The target is an archaeal DUF5680 domain-containing protein.

Target sequence, possibly a single domain: MTFKLGFDLGELTNFILRARKHGYVGGAEKLIKPQRPGFKEFQPYVKGDFEYVDSYAGYYYAPGQEVIRYKEAPVWNMSYNGGMLLRFHGDLEFSKKTYEFLKKALAEVKPERPFRGPERFTDGNFKYHDESEGDITNFKGTERIFFRGVEVYRQDYIGGLIIPKGYQGRYAHNK

Starting nanobody, numbered sequentially along the chain: QVQLQESGGGLVQAGGSLRLSCAASGNLLSIYTVGWYRQAPGKEREFVAAINRGGITEYADSVKGRFTISRDNAKNTVYLQMNSLKPEDTAVYYCASFASDYWGQGTQVTVSS

Here is the predicted structure of the unmutated complex.
């Protein structure tokens, strides 16, 4: 079903996956001057009428948000919080290894569950687990990384469509 | 590069105590997080306890309240104090940094009933 906002959920899903593959997963991230002091904001990824922006603050714990705009209106977001577990804060070398593994895991995401990574992924001593509920319109989940059987990373996320105050049910109908 | 060597294992009666040592061959402060693991015969190696450079600790549920991990950077050593030992604590105990890709020989702990 095409939403009133002029896009369907398949288009949204494909755009999200492409933006992440280009940016964080694909290594094409370029920092820009942040609108919020102390945050890291990346150059927007734009294709057609869609725009993707990711911003966060911190490193070991790094809360942030992805926002998608369609024709300049915000239509979707995912907020996230978490990172390395407390006992690894300050361990830069191990945290880098963990985040490099995370990028590999996120590259294995499928359109059927497009929020973070696959339900399971293993590379060497690292194992990635992700559990989610909901769909692209309203979802939440938790991703975890284990190293040698020890949980070392945990991130919670939540997201879905952005519904403005002026909504009168029209986005649920064809244009 | 820093290497870790386990010692202090032995035979002890149930309910007894033992302290394991994990000595570093270099500056222990360069090893930010050190963990203890154990492997019983026929079982997979399992996590026991960890401590970071700032002294923050974590314990497996099976050892909470009985085991204490500590670090003495001046002596270049991490310790595992094991109290109220049980036969199921019998294993080879290993220490390792989380950045390390290898295991040492370990130290055998045997708890008799």
């Amino acid at each position: 079903m095409t939403f009133k906002l002029g896009f369907d959920l398949g288009e949204l899903t494909n755009f999200i996956l492409r933006a992440r593959k280009h940016g964080y997963v694909g290594g094409a991230e370029k920092l820009i001057k942040p609108q919020r002091p102390g945050f890291k904001e990346f150059q927007p990824y734009v294709k057609g009428d869609f725009e993707y922006v990711d911003s966060y603050a911190g490193y070991y714990y790094a809360p942030g948000q992805e926002v998608i705009r369609y024709k300049e209106a915000p239509v979707w977001n995912m907020s996230y919080n978490g990172g390395m577990l407390l006992r690894f804060h300050g361990d830069l070398e191990f945290s880098k290894k963990t985040y490099e593994f995370l990028k590999k895991a996120l590259a294995e995401v499928k359109p059927e569950r497009p929020f973070r990574g696959p339900e399971r992924f293993t590379d060497g001593n690292f194992k990635y687990h992700d559990e989610s509920e909901g769909d692209i319109t309203n979802f939440k989940g938790t991703e975890r990384i284990f190293f040698r059987g020890v949980e070392v990373y945990r991130q919670d996320y939540i997201g879905g469509l952005i519904i403005p105050k002026g909504y009168q049910g029209r986005y649920a109908h064809n244009k | 590069q820093v290497q870790l060597q386990e010692s202090g294992g032995g035979l002890v009666q149930a309910g007894g105590s033992l302290r394991l040592s994990c000595a570093a061959s270099g500056n222990l402060l360069s090893i930010y997080t050190v963990g203890w693991y154990r492997q019983a015969p026929g079982k997979e190696r399992e996590f026991v306890a960890a401590i970071n450079r700032g002294g923050i600790t974590e314990y497996a549920d099976s050892v909470k309240g009985r085991f204490t991990i500590s670090r003495d950077n001046a002596k270049n050593t991490v310790y595992l104090q094991m109290n109220s030992l049980k036969p199921e604590d019998t294993a080879v105990y290993y220490c390792a940094s989380f950045a390390s890709d290898y295991w040492g020989q370990g130290t055998q702990v045997t708890v008799s009933s």

Every structure and binding outcome here comes from prediction, and none from measurement.

## Variant 1: Y32N

We begin in the binder's CDR1 with Y32N, whose predicted binding is on par with that of the starting design. Neither tyrosine nor the smaller asparagine lets the nanobody be placed reliably on the target, so we have no contacts to compare. The starting design remains our template, the best design so far, on which each new mutation is made.

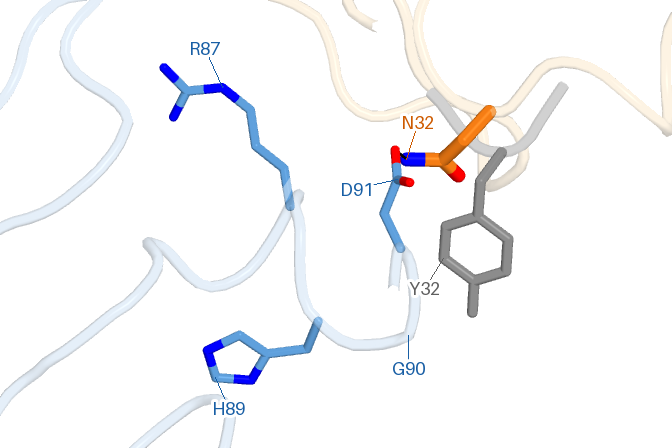
Y32N, with the old side chain in gray, the new one in orange, and target residues R87, H89, G90 and D91 in blue. Only one of the repeated predictions is pictured each time, with dashes for its possible hydrogen bonds; the text goes by what most predictions agree on, which may be fewer bonds.

## Variant 2: Y32F

Y32F, compared with the template, is predicted to enhance affinity greatly. We now have a credible complex, in which F32 rests against G90 and D91 in a target loop. Glycine leaves its backbone exposed, offering a surface that a flat ring can cover. Since all we have removed is tyrosine's hydroxyl, that group is probably a poor fit here. Y32F joins the template.

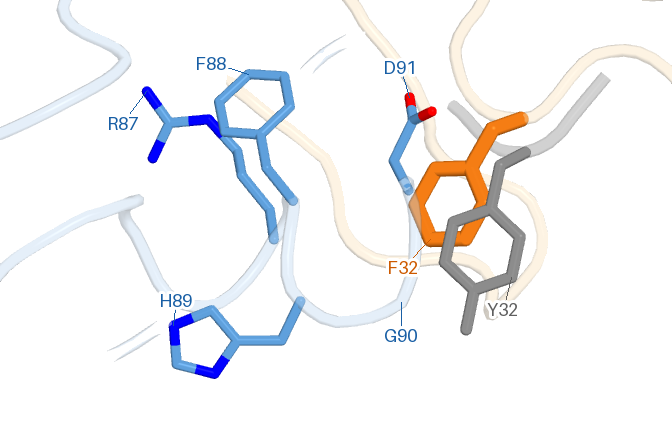
Y32F beside target residues R87, F88, H89, G90 and D91.

## Variant 3: D101F

Next comes D101F, in CDR3: a large predicted step back from the template. The aspartate only grazes the target's K97, N125 and R148, yet with phenylalanine the binder no longer settles into a dependable position. Notice that K97 and R148 are positively charged. A nearby negative charge may help without close contact, and a bulky neutral ring cannot do that job. We keep D101.

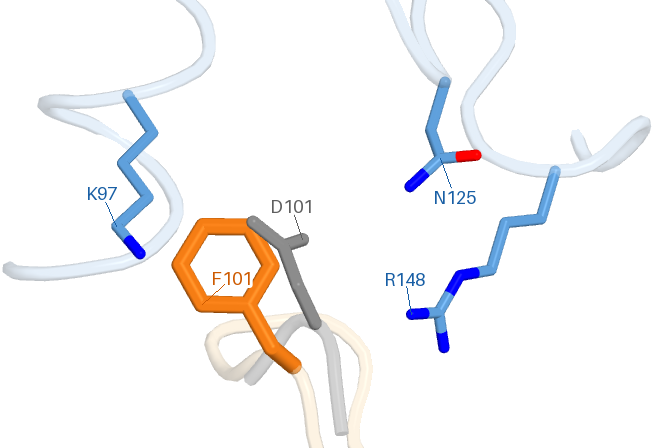
D101F with target residues K97, N125 and R148.

## Variant 4: A99S

The model suggests that A99S, also in CDR3, leaves affinity higher than before. Both alanine and serine make a backbone hydrogen bond to target K97, so the contacts don't explain the gain. Perhaps a small hydroxyl suits the charged surroundings of this target helix. We carry A99S forward.

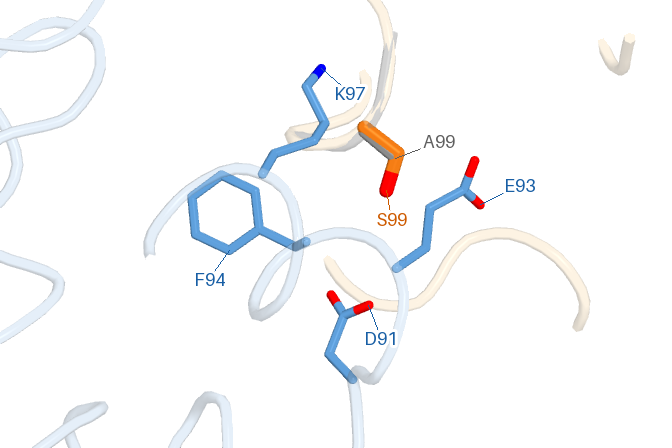
A99S with target residues D91, E93, F94 and K97.

## Variant 5: F32Y

Now we assess F32Y, which restores the original CDR1 residue, and its computed binding is far weaker than the template's. In the template, F32 lies against target F88, G90 and D91. Tyrosine keeps G90 and D91 but loses F88, while the binder's F98 picks up target V152. Again the hydroxyl looks costly, perhaps because it is partly buried without a partner. F32 stays.

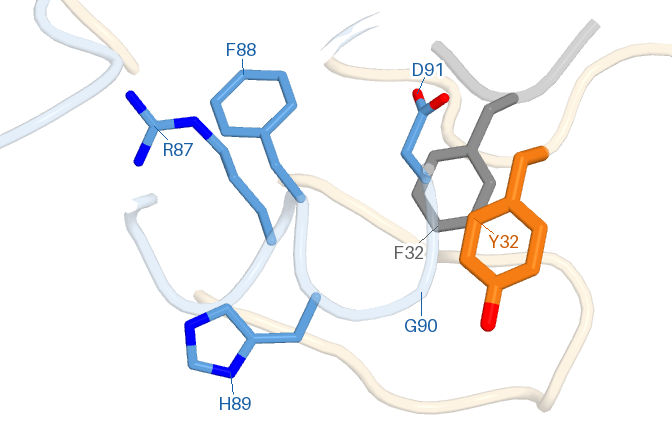
F32Y beside target residues R87, F88, H89, G90 and D91.

## Variant 6: D101N

D101N in CDR3 is predicted to reduce affinity relative to the template. Asparagine forms a hydrogen bond to target N125, where aspartate merely brushes K97, N125 and R148. The two side chains are nearly the same size, so this is a cleaner test of charge than phenylalanine. Both results suggest that the negative charge matters, and we retain D101.

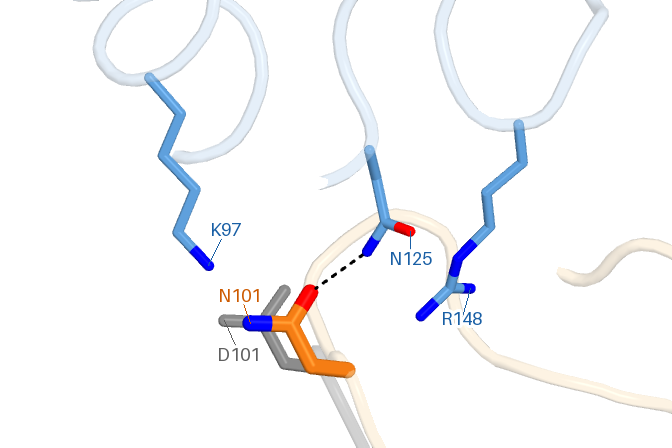
D101N with target residues K97, N125 and R148.

## Variant 7: G54D

Over in CDR2 we have G54D: essentially no predicted change from the template. Neither glycine nor aspartate makes lasting contact with the target, so the added charge seems to have nothing to work with. The template keeps G54.

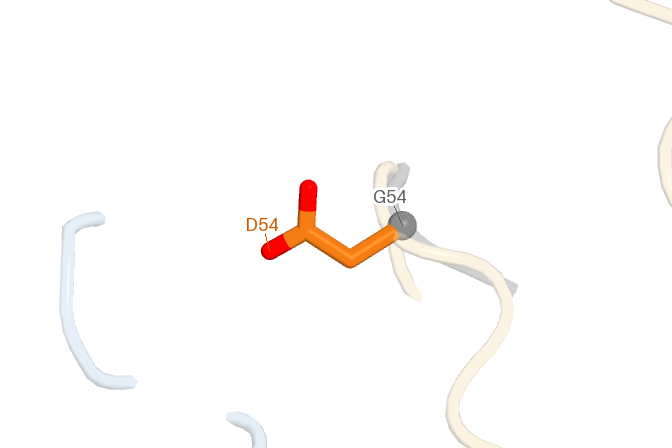
G54D, with no target residue near enough to be drawn.

## Variant 8: F98L

The model suggests that F98L, in CDR3, leaves affinity far lower than before. The binder's F98 nestles among target F88, F94, F147 and V150, a hydrophobic patch rich in aromatic rings. With leucine, no trustworthy arrangement of the complex emerges. Leucine is hydrophobic too, so this patch probably needs the reach and flat face of a ring. We hold on to F98.

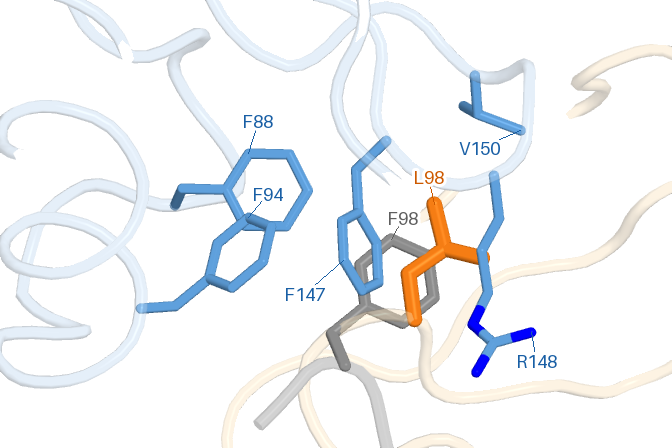
F98L with target residues F88, F94, F147, R148 and V150.

## Variant 9: E58F

Here we look at E58F, in CDR2, and its modelled binding is stronger than the template's. Glutamate lies against target R87 and forms a salt bridge with it. Phenylalanine gives up that bridge, stays against R87 and extends to F88 and V150. Elsewhere, binder S99 gains contact with target E93, and binder I56 lets go of R87.

Covering more of the hydrophobic patch plausibly outweighs a salt bridge that must compete with water. E58F enters the template.

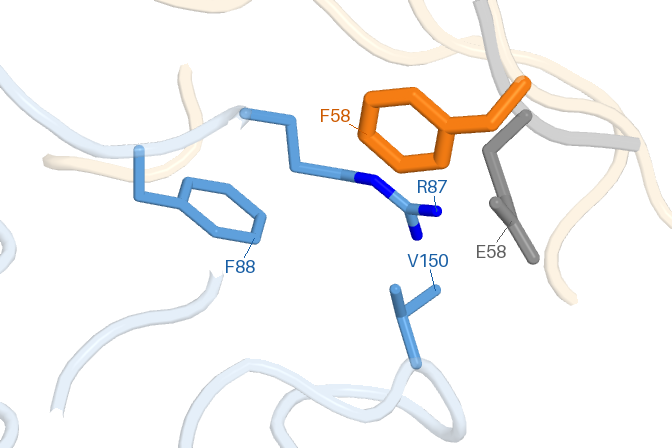
E58F with target residues R87, F88 and V150.

## Variant 10: F32R

Back in CDR1, F32R is predicted to reduce affinity sharply compared with the template. Arginine still touches target D91, but replaces the ring's packing against G90 with a hydrogen bond to that residue's backbone. You might expect a salt bridge to D91, yet none appears. A flexible, charged chain seems a poor substitute for a rigid nonpolar face, so F32 remains.

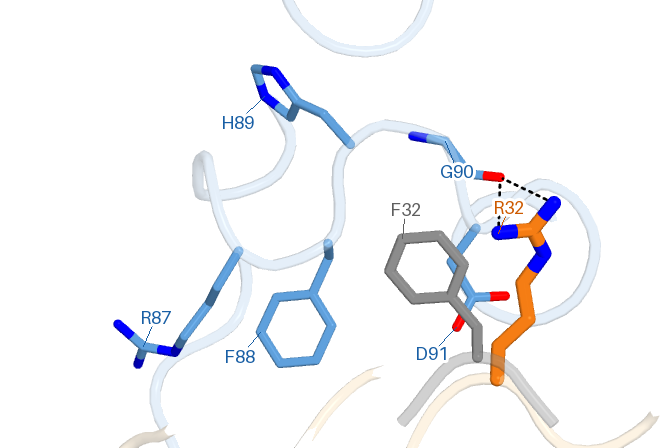
F32R beside target residues R87, F88, H89, G90 and D91.

## Variant 11: F32T

At the same position, take F32T: a predicted regression from the template. Threonine hydrogen-bonds to target D91, and the packing against G90 and D91 passes to the binder's R53. Binder S99 loses its contacts with target E93 and K97, while F98 takes up a backbone hydrogen bond to K97. These rearrangements apparently fail to make up for the ring, and we keep F32.

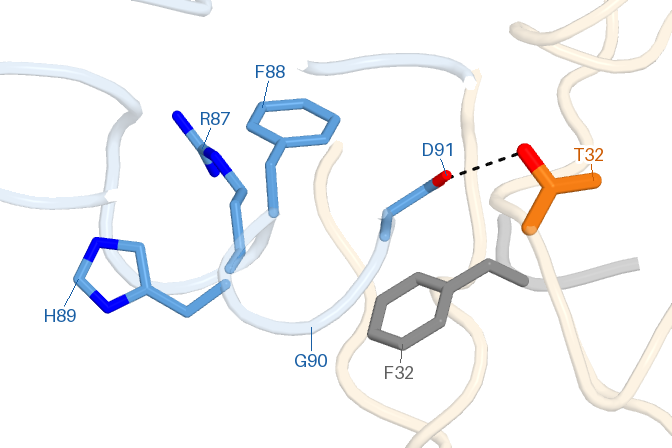
F32T beside target residues R87, F88, H89, G90 and D91.

## Variant 12: G54L

The model suggests that G54L, in CDR2, leaves affinity much lower than before. Neither residue engages the target consistently, but other contacts shift. Binder F32 comes away from target G90 and D91, and binder S97 loses its backbone hydrogen bond to R148. Meanwhile, binder T33 hydrogen-bonds to D91, and binder R53 and F98 meet G90 and V150, respectively.

Since aspartate is tolerated here, glycine itself is unlikely to be essential. Leucine's greasy bulk may instead disturb how the neighbouring loops sit. G54 stays.

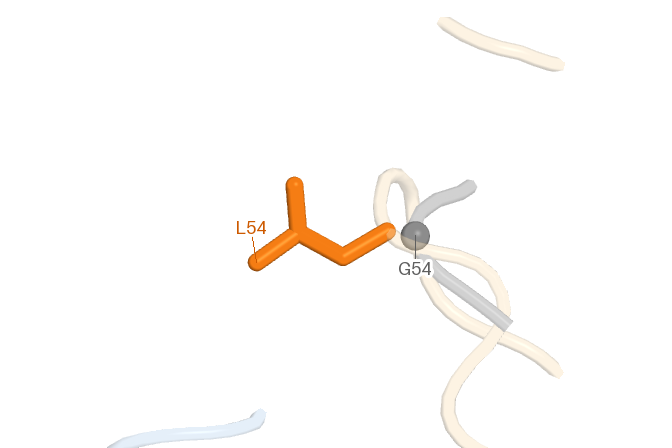
G54L, with no target residue close enough to appear.

## Variant 13: R53K

We turn to its CDR2 neighbour with R53K, whose predicted binding is about level with the template's. Arginine only skims target G90, and lysine has no persistent contact. The mutation preserves the positive charge and seems to give up little. The template retains R53.

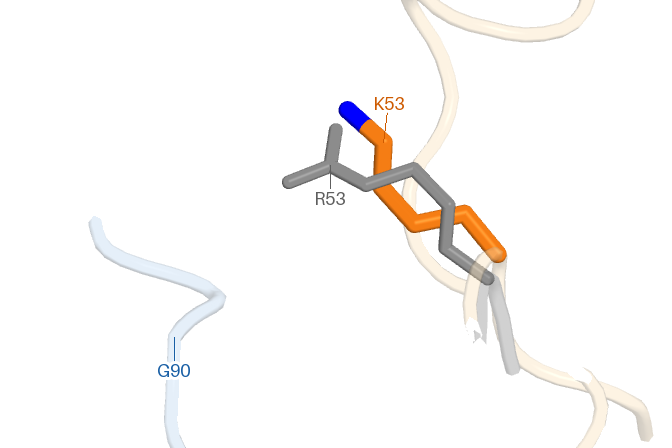
R53K with target residue G90.

## Variant 14: T33I

T33I, in CDR1, is expected to roughly preserve the template's affinity. Threonine sits at the fringe of target R87, F88 and D91, whereas isoleucine presses against F88. Binder F98 gains packing with target V150 and V152 and a backbone hydrogen bond to R148. However, binder S97 loses its own bond to R148, and S99 loses target E93 and K97. The gains and losses may simply cancel, and we stay with T33.

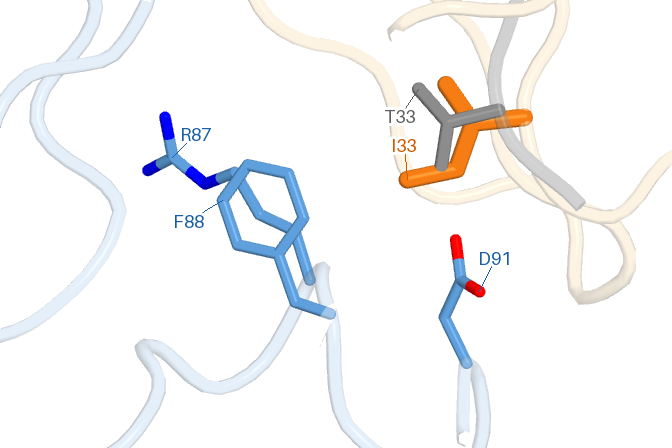
T33I with target residues R87, F88 and D91.

## Variant 15: S99N

Now S99N, in CDR3: a computed step down from the template. Serine touches target E93 and makes a backbone hydrogen bond to K97, while asparagine hydrogen-bonds to D91 instead. Binder F98 gains target V150, but F32 loses target G90 and F58 loses target F88. The larger side chain may pull the interface out of register. We keep S99.

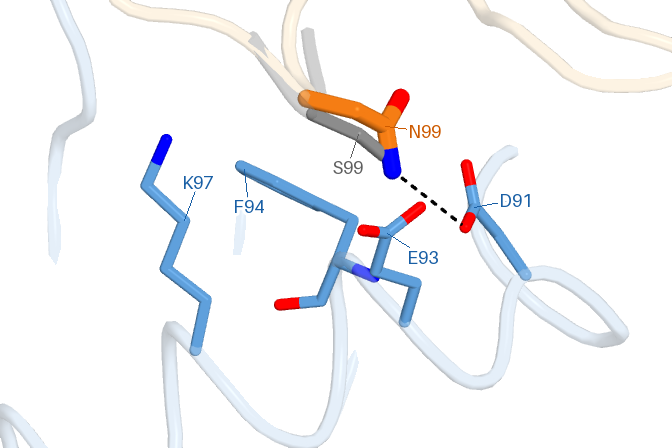
S99N with target residues D91, E93, F94 and K97.

## What this target wants

The best design carries Y32F, E58F and A99S. It is predicted to bind far better than the start, with moderate confidence in the modelled interface.

Here is its sequence: QVQLQESGGGLVQAGGSLRLSCAASGNLLSIFTVGWYRQAPGKEREFVAAINRGGITFYADSVKGRFTISRDNAKNTVYLQMNSLKPEDTAVYYCASFSSDYWGQGTQVTVSS

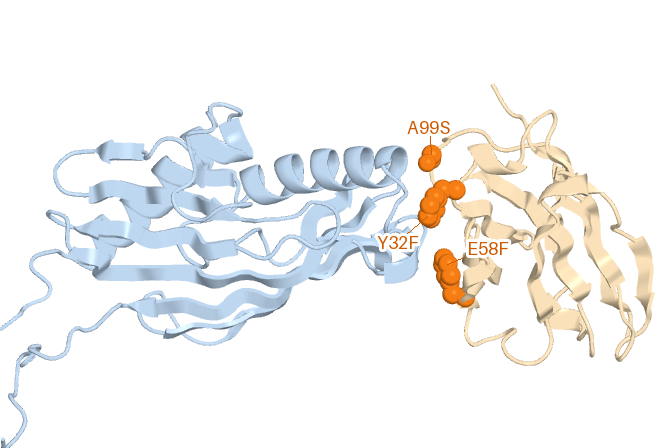
The whole final complex, with the target in pale blue, the binder in pale orange, and the side chains that differ from the start as orange spheres.

The predictions favor an interface built on the binder's aromatic rings. F98 occupies the target patch of F88, F94 and F147, F58 covers target R87, F88 and V150, and F32 lies on the target loop at G90 and D91. They also favor a small polar serine at binder position 99 and a negative charge at 101, near target K97 and R148.

Other modelled contacts, untested by mutation, surround this core. The binder's framework residues Y37 and W103 lean on target R148, and F47 on V150. Binder S97 and S100 make backbone hydrogen bonds to R148, while N52 bonds to the backbone of target R87.

Binder positions 33 and 53 tolerate the mutations tried, and 54 accepts aspartate. The predictions argue against tyrosine and the polar or charged replacements tried at 32, leucine at 54 or 98, asparagine at 99, and removing the charge at 101. And be wary of judging a mutation by a new hydrogen bond: at 32, 99 and 101, variants gain one and are still predicted to bind more weakly.